# Shaping a nanobody against a YCII-related domain

The surface we are looking at belongs to a YCII-related domain-containing protein. It combines a helical region, where aromatic side chains lie among acidic ones, with a neighbouring stretch of beta strands. A nanobody covers both, and we will mutate it round by round, always working from the best design so far. Every structure and binding effect here comes from computer prediction, with nothing measured.

The target: MKYVAMIYGNQAKWDSFPAEEWPEAIARQEAFNEKYRQTGELLGAYGLADAAGAMLVRRKDGAPAVTDGPYLETKEYLASFYLLDCESEERAQQIAADMPFADVEPVELWPILHESAADL

The starting nanobody: EVQLVESGGGLVQPGRSLTLSCAASGFISSNYIRGWYRQAPGKQRELVAAISGEKIYYADSVKGRFTISRDNAKNSIYLQMNSLRPEDTALYYCAAVYTPGWSKYWGQGTQVTVSS

A model of the two together, with the target as the first chain:
Amino acid sequence: MKYVAMIYGNQAKWDSFPAEEWPEAIARQEAFNEKYRQTGELLGAYGLADAAGAMLVRRKDGAPAVTDGPYLETKEYLASFYLLDCESEERAQQIAADMPFADVEPVELWPILHESAADL
Amino acid sequence: EVQLVESGGGLVQPGRSLTLSCAASGFISSNYIRGWYRQAPGKQRELVAAISGEKIYYADSVKGRFTISRDNAKNSIYLQMNSLRPEDTALYYCAAVYTPGWSKYWGQGTQVTVSS
Repeated sequence: MKYVAMIYGNQAKWDSFPAEEWPEAIARQEAFNEKYRQTGELLGAYGLADAAGAMLVRRKDGAPAVTDGPYLETKEYLASFYLLDCESEERAQQIAADMPFADVEPVELWPILHESAADL
Repeated sequence: EVQLVESGGGLVQPGRSLTLSCAASGFISSNYIRGWYRQAPGKQRELVAAISGEKIYYADSVKGRFTISRDNAKNSIYLQMNSLRPEDTALYYCAAVYTPGWSKYWGQGTQVTVSS
């Protein structure tokens, strides 16, 4: 079954991360990505623009009407997400818990119940 | 999609200076750490210098000799390398690291060779 693993944050939280820790943080993420890419369980990793770049689009008079996003006003916004393909919910939970910084930032894990990407 | 292109590598004598450039195409936001890695033959790749906002990182082996800088208008970073030593010989890669999730874009690298 496939899962989306979501990481939330804001600019102030990312800006507070000490520069001295950058080499280790990057190396931990590389090790995580390589481990689960080799098992075929990590399908993709995606980073979003900052919340200031989010857009709300609707149809008005047959054309796009665009306003500033995000839709929900919160202290933290979706910042990145991962697509997983795992044999069980328990396995997906184990992979999410193995993510770098999962001990300080929760990973929001969602099962994907339906997928129609094959012909899109 | 972000593409990174390094330039400025070459052969120089010990004690001389060299400036590396890295231009990015595509969107680079404040969520990115911009930096330089190097890999010498038979060695592990190491982060040499990086910049994000007002924060700067330098590896101990280059502190006081190398300076990273940024030109946001040109979407570029630079590495000024002074007092070059033979042990600075390596393939230098620029990188952009997206801090949520810590994933990276890489350039193809530019060779720096320091020898007499």

Numbering runs sequentially along each chain, without an antibody scheme. At the outset, the binder's CDR1 and CDR2 gather around target Trp22, while CDR3 reaches across helices and strands.

## I56D

We begin with I56D in CDR2, and predicted binding is essentially unchanged. Isoleucine and aspartate both merely graze target Ala19, so the new charge seems to have little to act on. We keep the starting design.

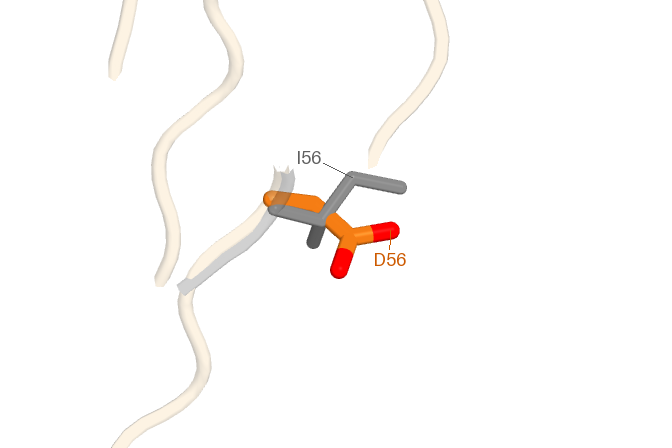
I56D is shown with the old side chain gray and the new one orange; target residues, blue in other close-ups, are too distant to appear. These views use one predicted model apiece and draw its polar contacts as dashes; only those that persist from model to model count as bonds in the text.

## S52R

With S52R, also in CDR2, the nanobody is expected to be a stronger binder. Serine simply rests against target Trp22. Arginine keeps that contact, lies along target Trp14, hydrogen-bonds to its backbone and forms a salt bridge with Asp15. A long side chain with a positive tip plausibly suits aromatic rings beside an acid. We carry Arg52 forward.

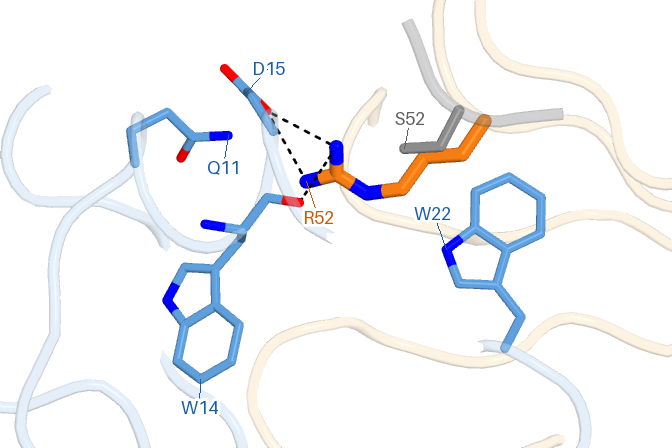
S52R is shown with target Gln11, Trp14, Asp15 and Trp22.

## R52Y + K104Y

Next comes R52Y + K104Y, and predicted binding is weaker. Tyr52 hydrogen-bonds to target Gln11 and Asp15, and Tyr104 in CDR3 leans on target Glu30, but neither can keep its predecessor's salt bridge. The lost charges may be the cost, even though the binder's framework Arg45 now pairs with Glu30.

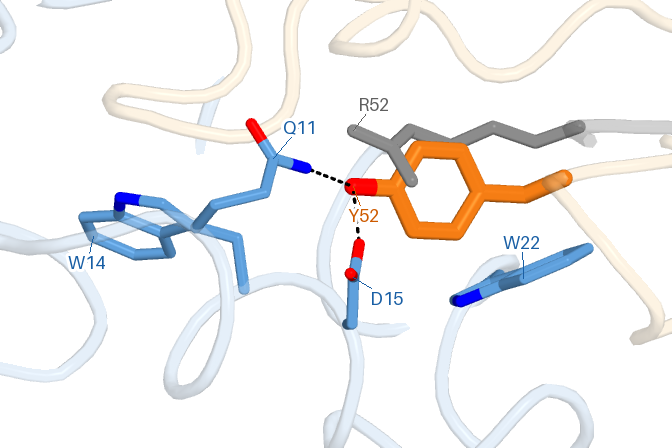
R52Y is shown with target Gln11, Trp14, Asp15 and Trp22.

## R52N + P100V

R52N + P100V is expected to give a weaker binder. Asn52 still touches target Trp14 and Trp22 but has no salt bridge to Asp15. In CDR3, valine trades proline's contacts with target Trp14 and Ala79 for Ser80. Either mutation could be responsible, and we keep neither.

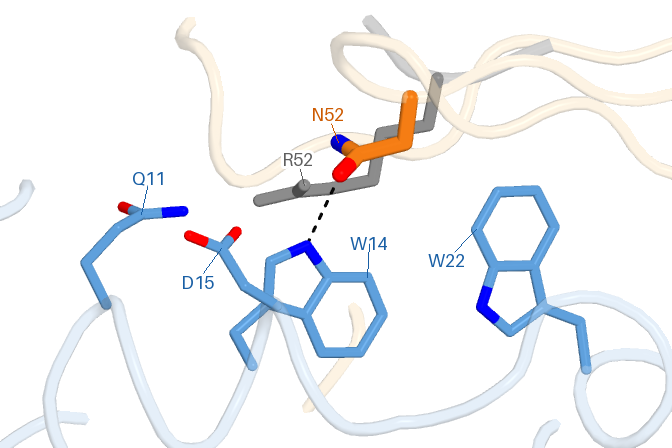
R52N appears among target Gln11, Trp14, Asp15 and Trp22.

## I33M + Y57W

For I33M + Y57W, predicted binding is weaker. Met33 in CDR1 keeps target Trp22 and adds Ile26, while Trp57 in CDR2 covers the same target residues as tyrosine: Ala19, Glu20, Trp22 and Pro23. These contacts do not explain the decline.

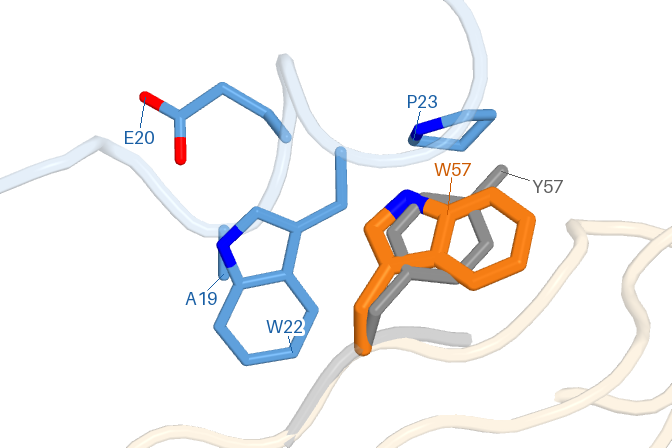
Y57W is shown beside target Ala19, Glu20, Trp22 and Pro23.

## V97A + S103T

The CDR3 pair V97A + S103T weakens predicted binding. Valine sits against target Ile26, which alanine hardly reaches. Thr103 only brushes target Ala45, where serine had no lasting partner, and binder Trp102 loses touch with target Trp22. Looser packing on the helical region is a possible reason.

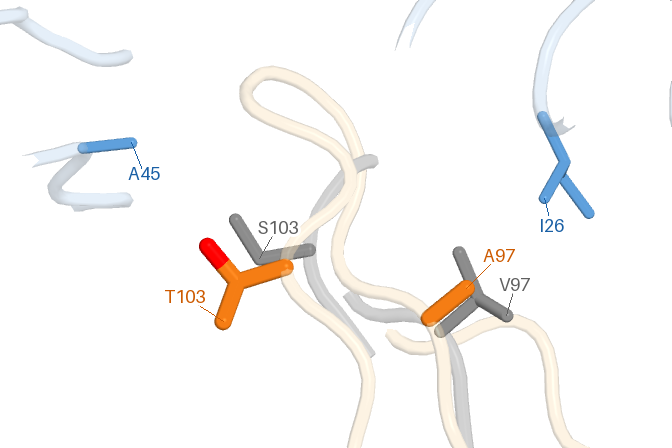
V97A + S103T is shown with target Ile26 and Ala45.

## G101N + S103N

With G101N + S103N, we expect a stronger binder. These CDR3 positions have had little hold on the best design's target surface. Now Asn101 nestles against target Ser80 and Tyr82, hydrogen-bonding to Ser80 and, through its own backbone, to Tyr82. Asn103 hydrogen-bonds to target Asn33 and Tyr82.

Amides both donate and accept hydrogen bonds, which probably suits this polar patch. We cannot divide the credit, and both mutations join Arg52 in the best design so far.

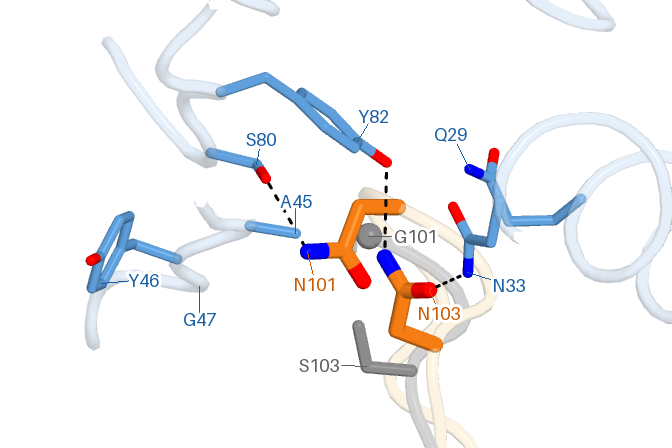
G101N + S103N appears among target residues including Asn33, Ser80 and Tyr82.

## V97A + K104V

V97A + K104V leaves predicted binding about where it was. This time Ala97 stays against target Ile26. Val104 skims that residue and gives up lysine's salt bridge to target Glu30, which suggests the bridge is dispensable here. With no gain, the pair is set aside.

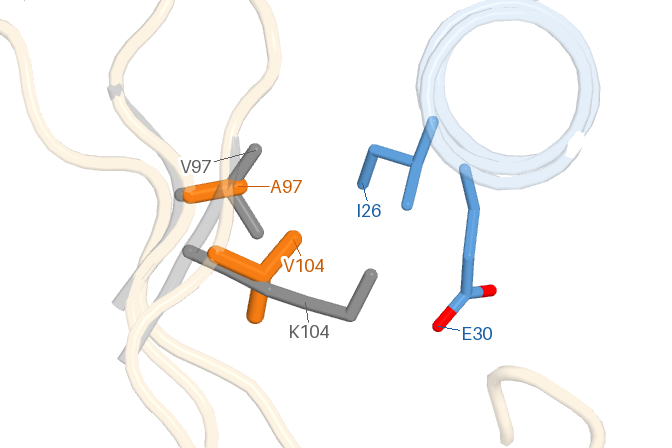
V97A + K104V is shown with target Ile26 and Glu30.

## K104D

K104D on its own is expected to make a weaker binder. Lysine touches target Ile26 and pairs with Glu30, whereas aspartate brings a negative charge close to that glutamate. Since neutral valine is tolerated in the previous round, repulsion is a likelier cause than the missing bridge alone.

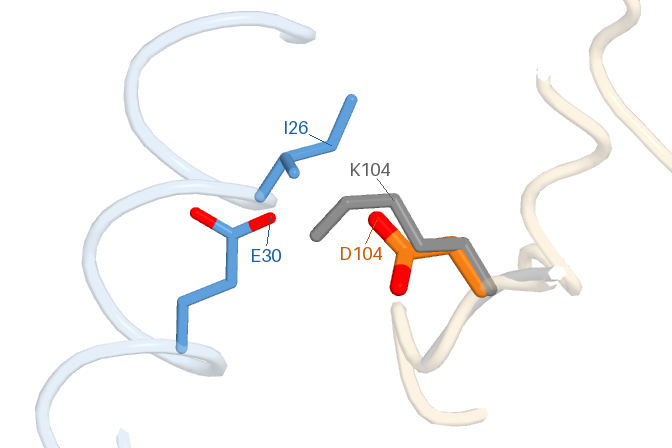
K104D appears beside target Ile26 and Glu30.

## R52K + W102S

After R52K + W102S, predicted binding is much weaker. Lys52 preserves the salt bridge to target Asp15 and the hydrogen bond to Trp14's backbone. The larger disturbance is in CDR3, where Trp102 fills a site lined by target Phe17, Trp22, Ala25, Ile26, Gln29 and Phe101. Serine reaches only Ile26 and Gln29, and binder Asn103 loses its bonds to target Asn33 and Tyr82. Emptying this largely hydrophobic site is the likely problem, though the pair cannot prove it.

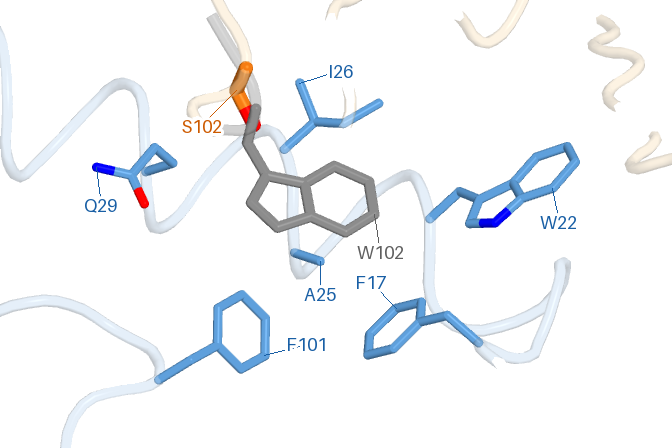
W102S is shown with target Phe17, Trp22, Ala25, Ile26, Gln29 and Phe101.

## T99L

T99L in CDR3 makes no real difference to predicted binding. Leucine settles against target Trp14, which threonine only grazes, so an added contact need not bring a benefit. Thr99 stays.

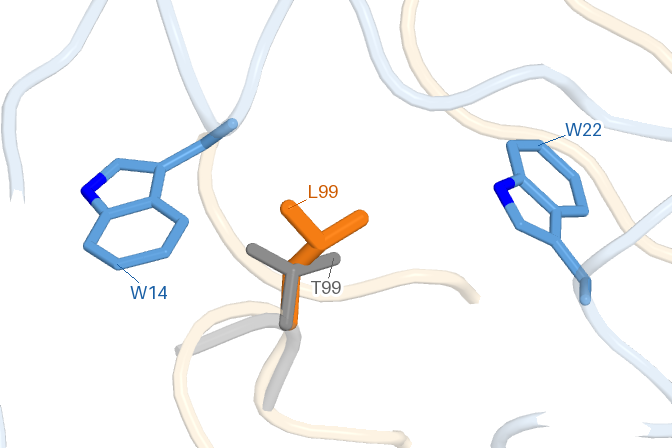
T99L is shown near target Trp14 and Trp22.

## Y98V + W102I

The Y98V + W102I variant is expected to be a far weaker binder. In CDR3, Tyr98 lies over target Gly47 and hydrogen-bonds to the Leu48 backbone, while valine finds no stable contact. Ile102 just skims target Gln29 and Asn33, and Asn103 again loses its hydrogen bonds. The loop appears to loosen from strands and helices together.

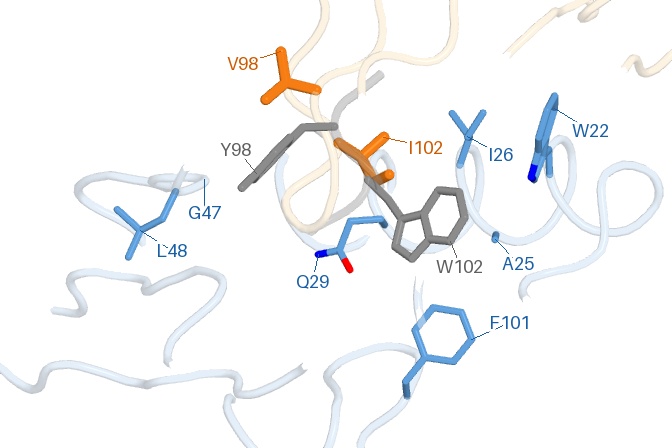
Y98V + W102I appears with target residues including Trp22, Gln29, Gly47, Leu48 and Phe101.

## P100I

With P100I, predicted binding is weaker. Isoleucine touches target Trp14 and Ala79 just as proline does, but binder Trp102 loses contact with target Phe101. Proline's ring restricts the backbone and may help position CDR3, which would also fit the earlier round containing Val100.

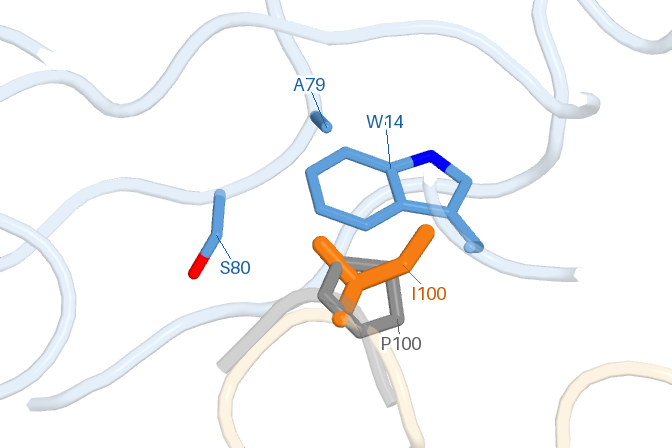
P100I is shown with target Trp14, Ala79 and Ser80.

## Y57N + W102I

Y57N + W102I makes predicted binding much weaker. Asn57 retains target Ala19, Trp22 and Pro23 and adds a hydrogen bond to the Ala19 backbone. Ile102 reaches target Ile26 and Gln29 but neither phenylalanine, and both binder Asn101 and Asn103 lose hydrogen bonds. Suspicion again falls on position 102, although it is not changed alone.

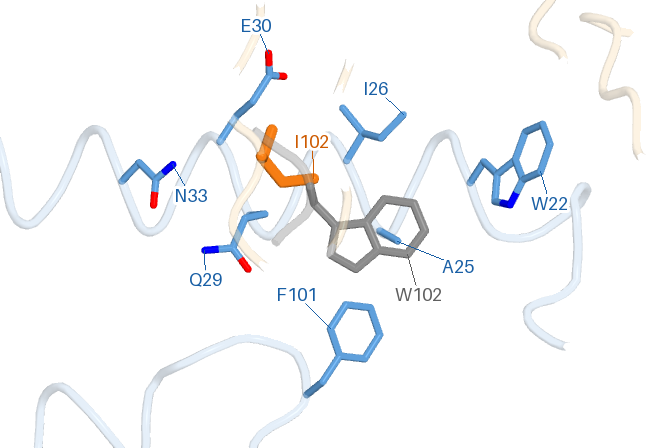
W102I appears among target residues including Ala25, Ile26, Gln29 and Phe101.

## N31S

N31S in CDR1 is expected to bind about as well as the best design so far. Asparagine hydrogen-bonds to target Gln11 and Asp50, whereas serine scarcely reaches Gln11. Those bonds seem to add little, perhaps because water can replace them. We retain Asn31.

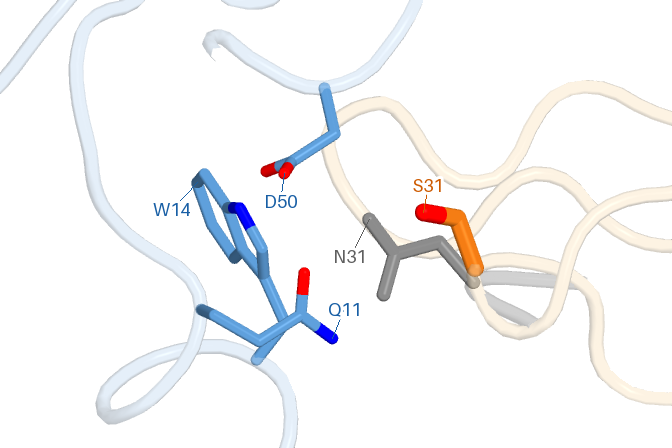
N31S is shown with target Gln11, Trp14 and Asp50.

## A50V + Y98T

From A50V + Y98T we expect a much weaker binder. Val50 in CDR2 touches target Trp22 as alanine does, but Thr98 loses tyrosine's hold on target Gly47 and Leu48. Binder Tyr57 also parts from Trp22, and hydrogen bonds from Asn101 and Asn103 disappear. As with Val98, the missing ring may matter, though Val50 could contribute.

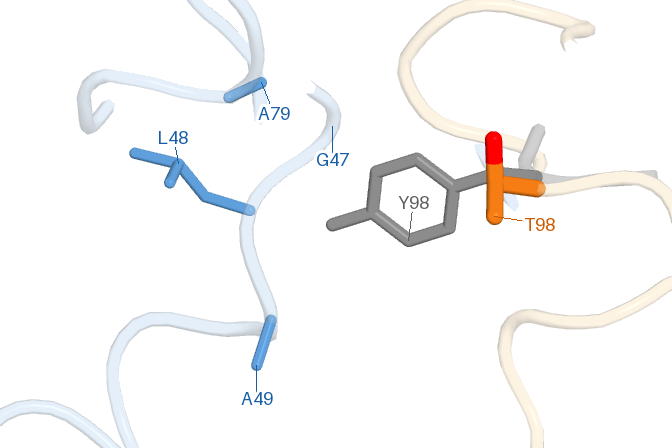
Y98T is shown with target Gly47, Leu48, Ala49 and Ala79.

## I56E + V97I

Predicted binding holds steady with I56E + V97I. Position 56 still only brushes target Ala19, and Ile97 meets target Ile26 as valine does. Both positions seem to allow some latitude, and neither mutation is kept.

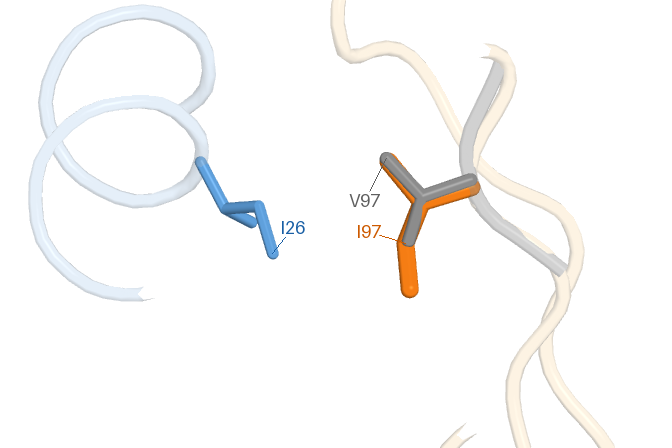
V97I is shown beside target Ile26.

## Y98F + W102L

Y98F + W102L is expected to produce a stronger binder. Phe98 keeps a ring over target Gly47 without the hydrogen bond to Leu48. Leu102 lets go of target Trp22 and Ile26 but holds Phe17, Ala25, Gln29 and Phe101. Meanwhile, binder Ile33 and Thr99 gain contact with target Phe17, and Thr99 with Trp14.

Why might leucine differ so much from isoleucine? It branches farther from the backbone, which may let it reach the phenylalanines that isoleucine misses. Neither mutation is tested alone, and we carry both forward.

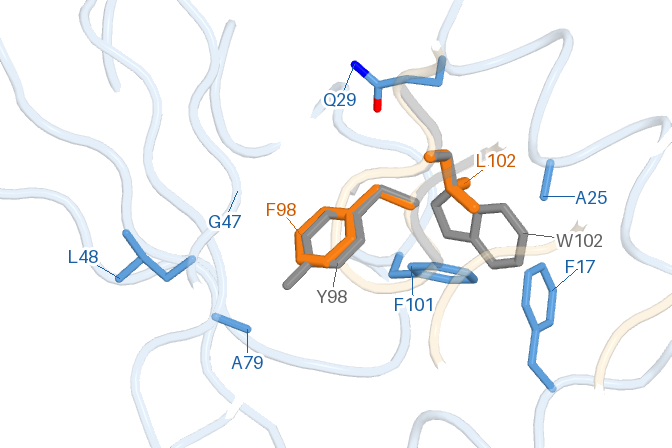
Y98F + W102L appears with target residues including Phe17, Ala25, Gln29, Gly47 and Phe101.

## N101H

With N101H, predicted binding is far weaker. Histidine still touches target Ser80 and Tyr82, adds Ala45 and bonds to the Gly47 backbone, but asparagine's hydrogen bonds to Ser80 and Tyr82 are gone. Binder Ile33 and Thr99 also lose target Phe17. The bulkier ring may displace the loop, and Asn101 stays.

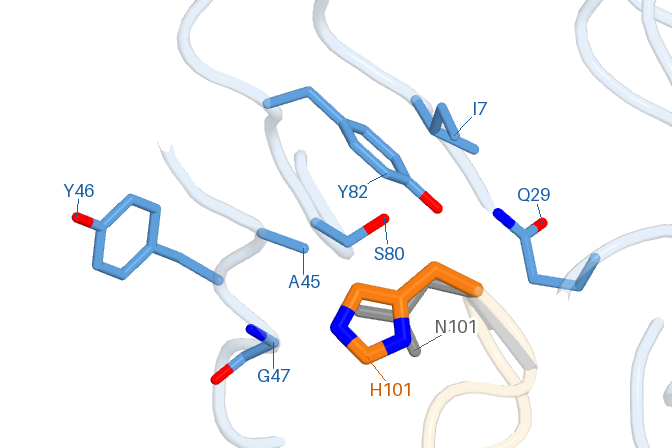
N101H is shown among target residues including Ala45, Gly47, Ser80 and Tyr82.

## What this target wants from a binder

The best design overall carries S52R + Y98F + G101N + W102L + S103N. It is expected to be a much stronger binder than the start, and its interface is modelled with confidence.

Its sequence: EVQLVESGGGLVQPGRSLTLSCAASGFISSNYIRGWYRQAPGKQRELVAAIRGEKIYYADSVKGRFTISRDNAKNSIYLQMNSLRPEDTALYYCAAVFTPNLNKYWGQGTQVTVSS

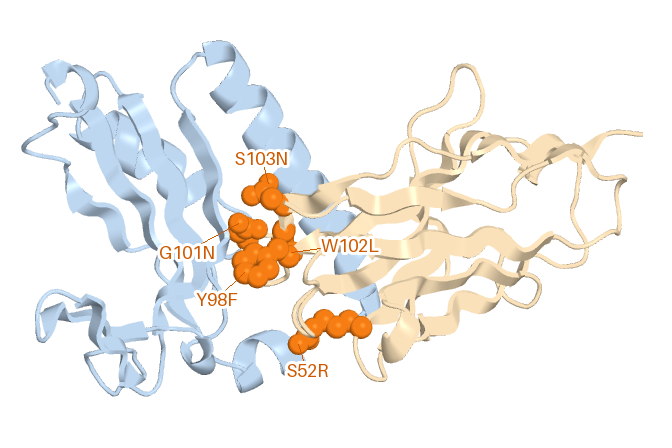
The whole final complex shows the target in pale blue and the binder in pale orange, with side chains that differ from the start as orange spheres.

On the helical side, the predictions favor arginine at binder position 52, spanning target Trp14, Trp22 and Asp15. At 102 they favor a hydrophobic side chain that reaches target Phe17 and Phe101, as leucine and tryptophan do. Toward the strands, they favor an aromatic ring at 98 over target Gly47, proline at 100, and asparagines at 101 and 103 for the polar patch of target Ser80, Tyr82 and Asn33. Several of these preferences rest on paired mutations.

Binder positions 31, 56 and 99 tolerate the substitutions tried. The predictions argue against a negative charge at 104 beside target Glu30, histidine at 101 and isoleucine at 100. They also disfavor the designs with valine or threonine at 98, or serine or isoleucine at 102. On this surface, a side chain's shape and reach appear to matter as much as its chemical class.